Nanobody variants against the thioesterase EntH

The surface covered by this nanobody on EntH, a proofreading thioesterase from Citrobacter koseri, had two parts. One was a helix near the N-terminus with its flanking loops, met mainly by the binder's framework and CDR2. The other was a later helix, loop and strand, met by CDR3.

Target sequence: MIWKRHLTLDELNATSLNTMVAHLAIVYTRLGDDVLEAEMPVDARTHQPFGLLHGGASAALAETLGSMAGYLMTRDGQCVVGTELNATHHRAVSQGKVRGVCQPLHLGRQSQSWEIVIFDEQGRRCCTCRLGTAVMG

Starting nanobody: EVQLVESGGGLVQPGGSLTLSCAASGFTSDNDAMAWYRQAPGKKRELVAYINKFGATYYMDSVKGRFTISRDNAKNSVYLQMNSLRAEDTAVYYCAKFVFVGGGGRYGRKDYWGQGTLVTVSS

Computed backbone of the complex, before any changes:
């Protein structure tokens, strides 16, 4: 396992209370050896005005996953801050849910780079994201 | 110096109730969450209940409807009301305070733990 902090899914999901993460109904579903996954519904909470998953909701899922993964790579008392996020949208989704899969691209002492890929229920790639983070403390 | 002091543990019969208390002192930040964890013999410590600074709560499935976490910010205290206790609730219960850190940082936390209080559910 690459993680420096050893939290359970319950502990991760408890942090979402009264935040945008809970408002978008994002739920962490898997913490693997080098991967963090979450699901997000595609419905009125995450739709854009014409009934498709909002590109900004996909970006929020990616930011959420990458920031939490970055935090899990810190020691007690340290923090991470996002420095940049990009998202390339490949495929529209109108209903059901999407699954975000976050994995490291580079884990430096002072900076990290994360890839987040978002899939529909059929396993098709819908969005590709990269999040850079700075480690402080 | 910072301290977390638990109290209220003891021996109770199945179906009974206990209230655990945790008093926090010496903390200068109010940007936190508080929680109760428990550790049974031979098991890993597990989250029981979590409460953020605004009073929103999260419970593990096995205690939903039986346990209630609450906090009194004026007294810097957190409580766990445990009702309908079962033998499987027997454990050392730990108070935790999670202080969120980082000026411009978004994801950072420092964890503080109490010494634990034993709850035994037995005939």
């Amino acid at each position: 396992m690459i993680w420096k902090r050893h939290l359970t899914l319950d502990e991760l999901n408890a942090t979402s209370l009264n935040t945008m993460v809970a408002h978008l109904a994002i739920v962490y579903t898997r913490l693997g050896d080098d991967v963090l996954e979450a699901e997000m519904p595609v419905d009125a909470r995450t739709h854009q005005p014409f009934g498709l998953l909002h590109g900004g909701a996909s970006a929020a899922l990616a930011e959420t996953l990458g920031s939490m993964a970055g935090y899990l790579m810190t020691r007690d008392g340290q923090c991470v801050v996002g420095t940049e996020l990009n998202a390339t949208h490949h495929r529209a989704v109108s209903q059901g849910k999407v699954r975000g899969v976050c994995q490291p691209l580079h884990l430096g002492r002072q900076s990290q780079s994360w890839e987040i890929v978002i899939f529909d229920e059929q396993g098709r790639r819908c969005c590709t994201c990269r999040l850079g983070t700075a480690v402080m403390g | 110096e910072v301290q977390l002091v638990e109290s209220g543990g003891g021996l109770v019969q199945p179906g009974g109730s206990l209230t655990l208390s945790c008093a926090a002192s010496g903390f200068t930040s109010d940007n936190d969450a508080m929680a109760w964890y428990r550790q049974a013999p031979g098991k890993k410590r597990e989250l029981v209940a979590y409460i953020n600074k605004f009073g929103a709560t999260y419970y593990m499935d096995s205690v939903k409807g039986r346990f209630t976490i609450s906090r009194d910010n004026a007294k810097n205290s957190v409580y766990l009301q445990m009702n309908s206790l079962r033998a499987e609730d027997t454990a050392v219960y730990y108070c935790a305070k999670f202080v969120f850190v980082g000026g411009g940082g978004r994801y950072g936390r420092k964890d503080y733990w109490g010494q634990g209080t034993l709850v035994t559910v037995s005939s």

All structures and binding effects described here were predicted by computation, and none was measured. Residues are numbered sequentially along each chain, not by an antibody scheme. Every swap was made in the binder, and each round was compared with the reference, the best design up to that point.

Round 1, Tyr58→Lys + Tyr107→Pro, was predicted to weaken binding greatly. Tyr58 had hydrogen-bonded to target Asp10 and lain against Asn13 and Ala14. Binder Tyr107 had rested on target Ser67, Met68 and Tyr71, with a backbone hydrogen bond to Val80. The variant could not be placed reliably. Proline lacks a backbone NH and may have disrupted that pairing, but two aromatic rings were also lost.

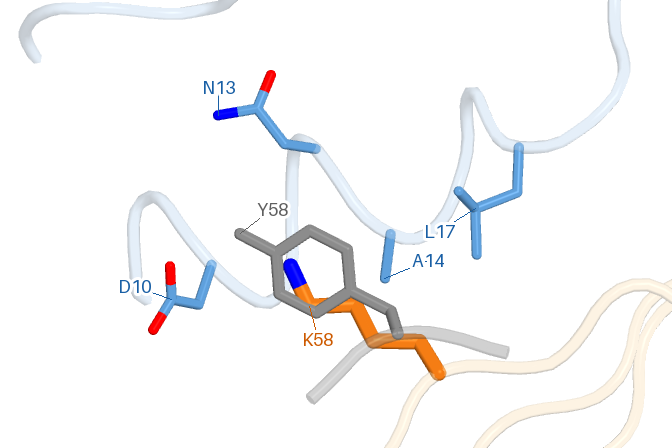
Tyr58→Lys near target Asp10, Asn13, Ala14 and Leu17, with the old side chain gray, the new one orange and target residues blue. Here and below, any dashes link polar atoms that lie close in one sampled model; the text follows the consensus of the predictions, so the two can differ.

Round 2 tried Tyr50→Ile + Arg109→Tyr, and the design was far less likely to bind, by the model. Tyr50 had covered target Ala14 and Leu17. Binder Arg109 had lain against target Tyr71 and hydrogen-bonded to it, with further bonds through its backbone to target Arg5 and Gly77. No dependable complex emerged to show which loss mattered more.

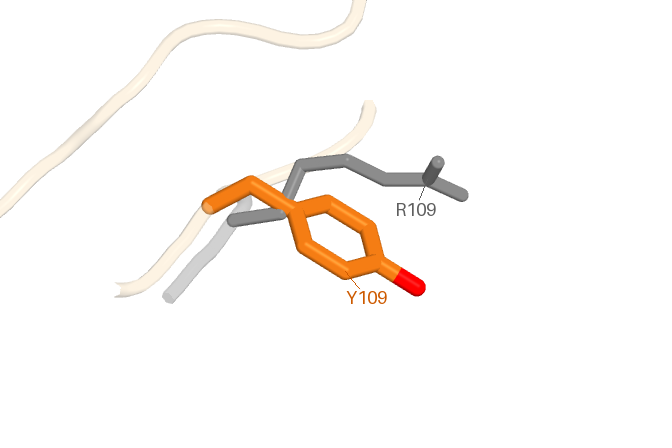
Arg109→Tyr, with the earlier binder superposed on the new pose and no target residue near enough to draw.

In round 3, Tyr58→Trp + Gly104→Phe left predicted binding about the same, and neither swap was kept. Trp58 lost the hydrogen bond to target Asp10 but lay against Asp10, Ala14 and Leu17, suggesting that another aromatic ring could cover this helix. Binder Phe104 only grazed target Val81. Other contacts shifted both ways, including loss of the bond from binder Asn52 to target Asn18.

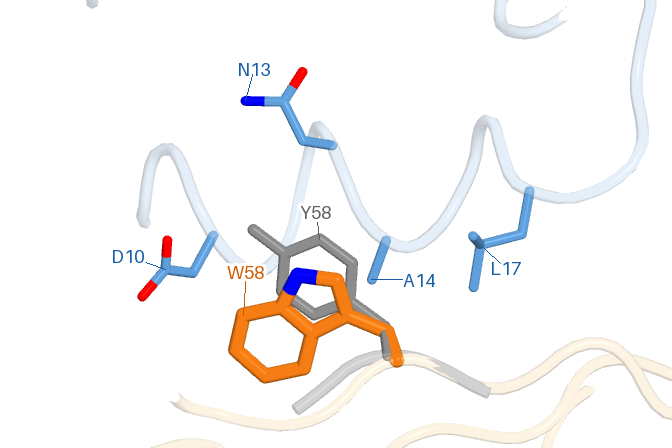
Tyr58→Trp beside target Asp10, Asn13, Ala14 and Leu17.

Asn52→Tyr + Tyr107→Thr, in round 4, was predicted to weaken binding sharply. The swaps removed the amide that bonded to target Asn18 and the ring that rested on Ser67, Met68 and Tyr71. Threonine was plausibly too short to replace that ring, though the variant's position was too uncertain to check.

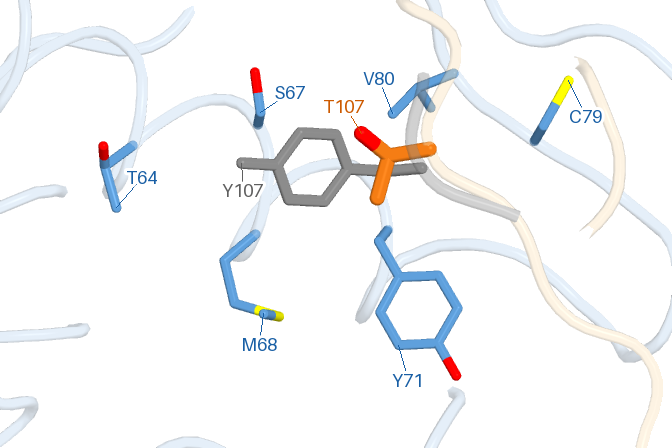
Tyr107→Thr with target Ser67, Met68, Tyr71 and Val80.

Round 5, Tyr107→Phe + Lys110→Arg, was predicted to strengthen binding slightly and became the reference. Phe107 kept the tyrosine's contacts, including the backbone bond to target Val80, so the hydroxyl appeared dispensable. Binder Arg110 preserved the salt bridge to target Asp76 and also reached Gly77. Either swap could have supplied the small gain.

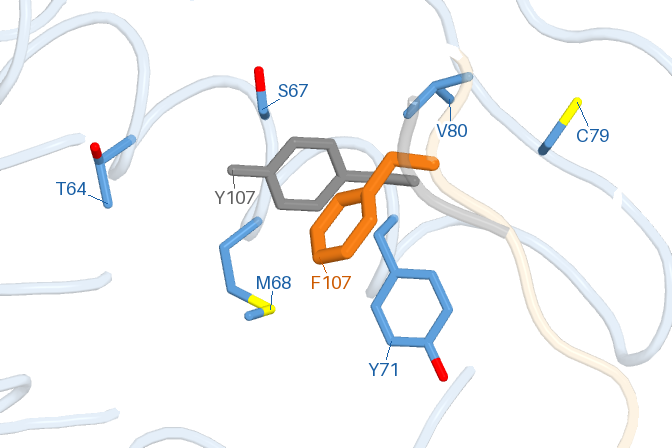
Tyr107→Phe with target Ser67, Met68, Tyr71 and Val80.

With Tyr50→Met + Arg106→Tyr in round 6, the model found binding much less likely. In the reference, Arg106 lay along target Cys79, Val81 and Met136, while binder Tyr50 covered target Ala14 and Leu17. A rigid ring may have fitted the strand less well than arginine's long, flexible chain, but there was no trustworthy arrangement to inspect, and Met50 could equally have been responsible.

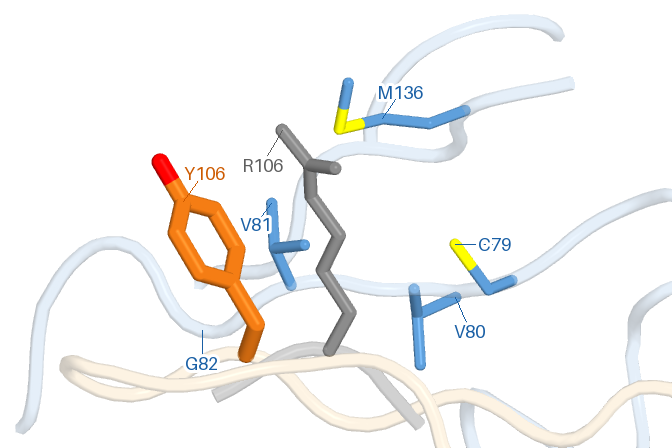
Arg106→Tyr near target Cys79, Val81 and Met136.

Round 7 paired Arg106→Val + Arg109→Met, which weakened predicted binding severely and left the binder's placement unresolved. Valine probably could not span target Cys79, Val81 and Met136 as arginine had. Methionine kept some length but could not donate a side-chain hydrogen bond to target Tyr71.

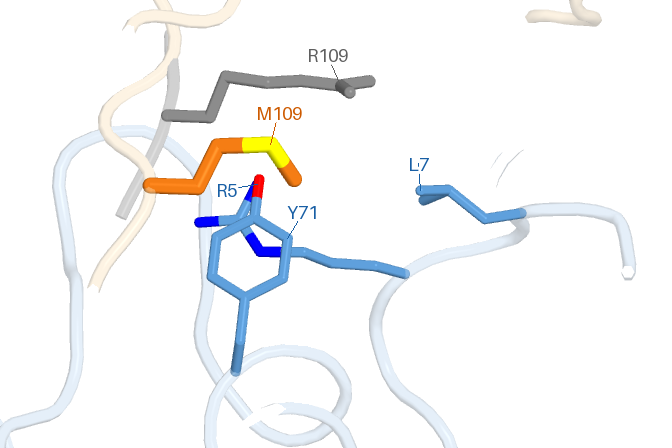
Arg109→Met near target Arg5, Leu7 and Tyr71.

In round 8, Gly104→Ile + Phe107→Met made the design less likely to bind, by the model. Ile104 made no lasting contact, where glycine had brushed target Val81. Binder Met107 still met target Ser67, Met68 and Tyr71 and kept the backbone bond to Val80. The contacts therefore explained little, although a flat ring may have filled this site better than a flexible chain.

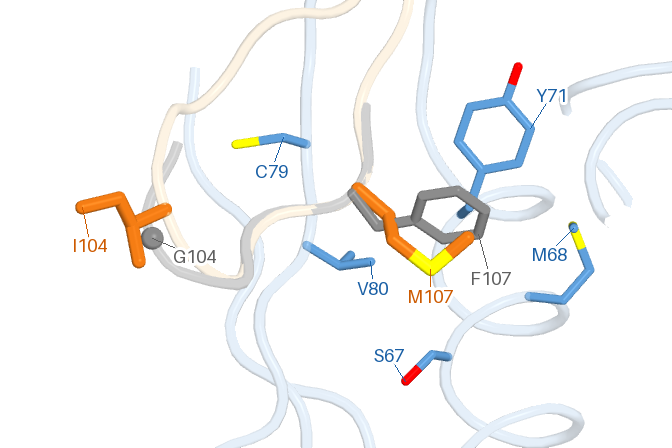
Gly104→Ile + Phe107→Met with target Ser67, Met68, Tyr71, Cys79 and Val80.

Round 9, Arg109→Phe + Arg110→Lys, was predicted to weaken binding by a wide margin, with no credible bound structure. Lys110 had already paired with target Asp76 in the starting design, so suspicion fell mainly on binder Phe109, whose ring could not reproduce arginine's hydrogen bond to target Tyr71.

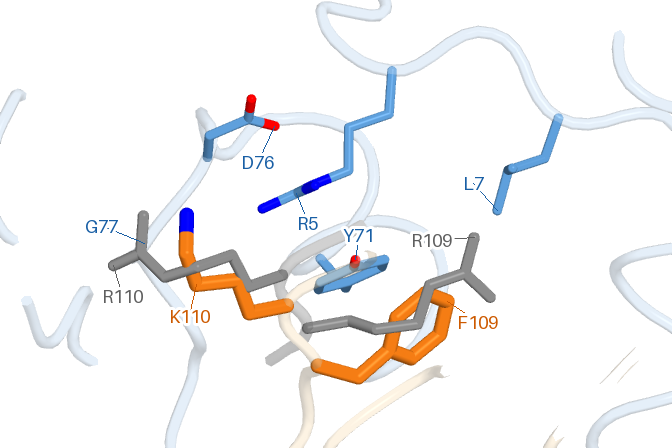
Arg109→Phe + Arg110→Lys with target Arg5, Leu7, Tyr71, Asp76 and Gly77.

Tyr58→Phe + Val101→Pro, in round 10, made no clear difference to predicted binding and was set aside. Phe58 stayed against target Asp10 and Ala14 without the hydrogen bond, again suggesting that the ring mattered more than the hydroxyl. Pro101 gave up valine's contact with target Gly77, and binder Arg109 lost its backbone bond to that residue, at no evident net cost.

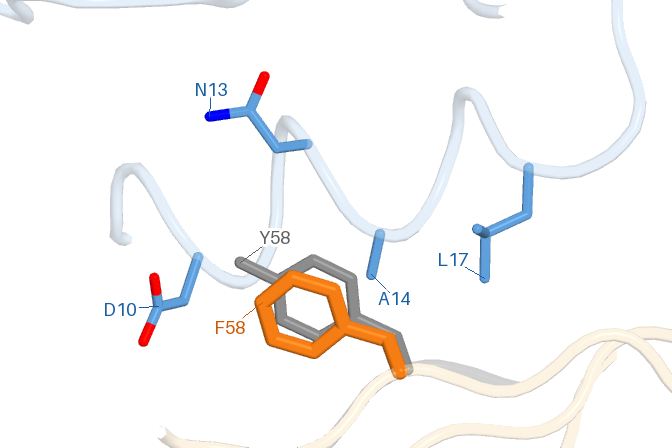
Tyr58→Phe beside target Asp10, Asn13, Ala14 and Leu17.

Round 11 introduced Phe54→Asp + Gly102→Asn, which was predicted to strengthen binding, and both swaps entered the reference. Neither old residue had held a steady contact. Asp54 only brushed target Asn18, and binder Asn102 had no regular partner, so the contacts did not explain the gain. Aspartate may simply have suited an exposed position better than a hydrophobic ring.

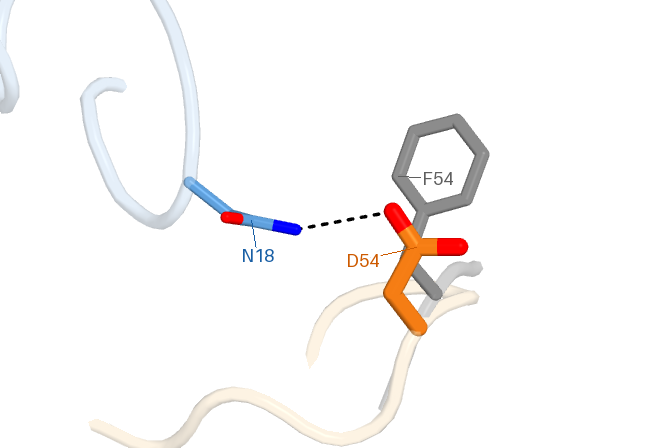
Phe54→Asp near target Asn18.

In round 12, Val101→Ile made the design more likely to bind, by the model, and was carried forward. Valine had only skimmed target Gly77 and Cys79 in the reference, whereas isoleucine settled against both. Binder Arg110 also regained a contact with target Gly77 lost in the previous round. This lone swap accounted for the gain, probably because one extra carbon filled a small gap.

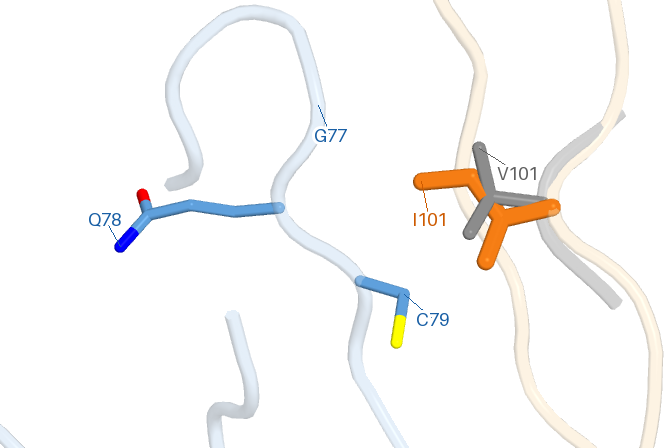
Val101→Ile beside target Gly77, Gln78 and Cys79.

Round 13, Tyr50→Thr + Arg110→Trp, was predicted to weaken binding. Thr50 hardly reached target Ala14 and no longer met Leu17. Binder Trp110 lay against target Asp76 and Gly77 as arginine had, but offered no positive charge beside the aspartate. Either change could have contributed, as could contacts lost elsewhere with target Asp10, Val80 and Met136.

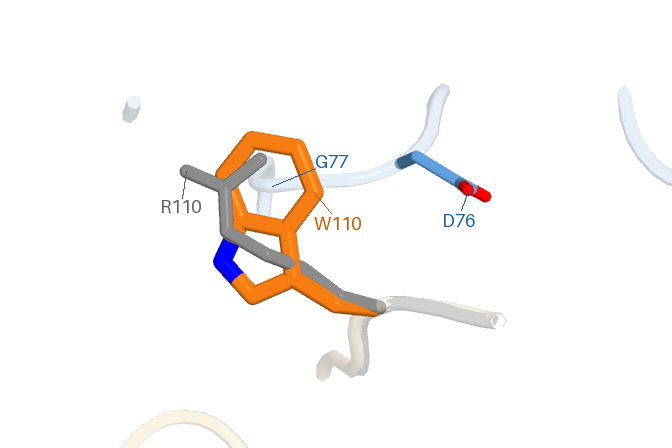
Arg110→Trp beside target Asp76 and Gly77.

After Tyr50→Ser + Asp111→Arg in round 14, binding was far less likely, by the model, and no reliable docking remained. Asp111 had made a backbone hydrogen bond to target Asp76 despite their like charges, so arginine might have seemed a better match. Any benefit could have been masked by the loss of the Tyr50 ring from target Ala14 and Leu17, or arginine itself may have disturbed CDR3.

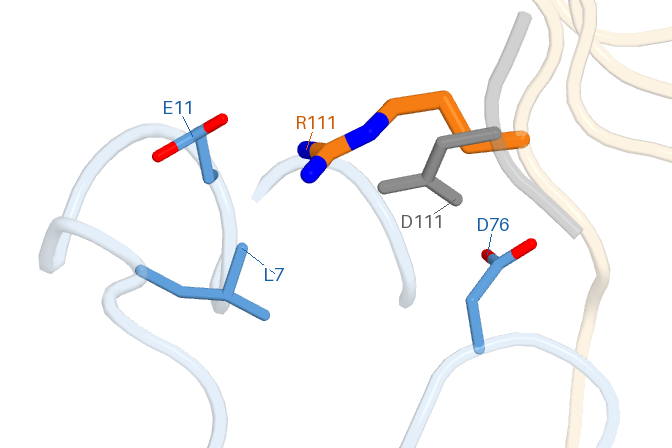
Asp111→Arg with target Leu7, Glu11 and Asp76.

The best design overall came from round 12 and carried Phe54→Asp + Val101→Ile + Gly102→Asn + Tyr107→Phe + Lys110→Arg. By the model it was far more likely to bind than the start, with moderate confidence in its interface.

Final nanobody: EVQLVESGGGLVQPGGSLTLSCAASGFTSDNDAMAWYRQAPGKKRELVAYINKDGATYYMDSVKGRFTISRDNAKNSVYLQMNSLRAEDTAVYYCAKFVFINGGGRFGRRDYWGQGTLVTVSS

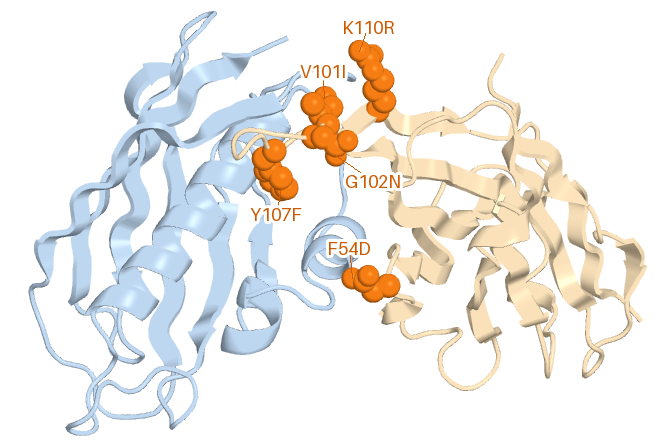
The whole final complex, with the target pale blue, the binder pale orange and side chains that differ from the start as orange spheres.

Against this surface, the predictions favored a CDR3 with phenylalanine at 107, its ring on target Ser67, Met68 and Tyr71 and its backbone paired with Val80. They favored isoleucine at binder position 101 against target Gly77 and Cys79, and arginines at binder positions 106, 109 and 110, facing the target's strand, Tyr71 and Asp76 respectively. Over the N-terminal helix, they favored binder Tyr50 and an aromatic ring at 58, where tyrosine, phenylalanine and tryptophan fared similarly. The binder's polar Asp54 and Asn102 were favored as a pair. The changes to avoid were non-aromatic residues at binder positions 50, 58 or 107, replacement of Arg106 or Arg109, and possibly Tyr52, Trp110 or Arg111. Each was tested only alongside another swap, so its individual cost remained an inference.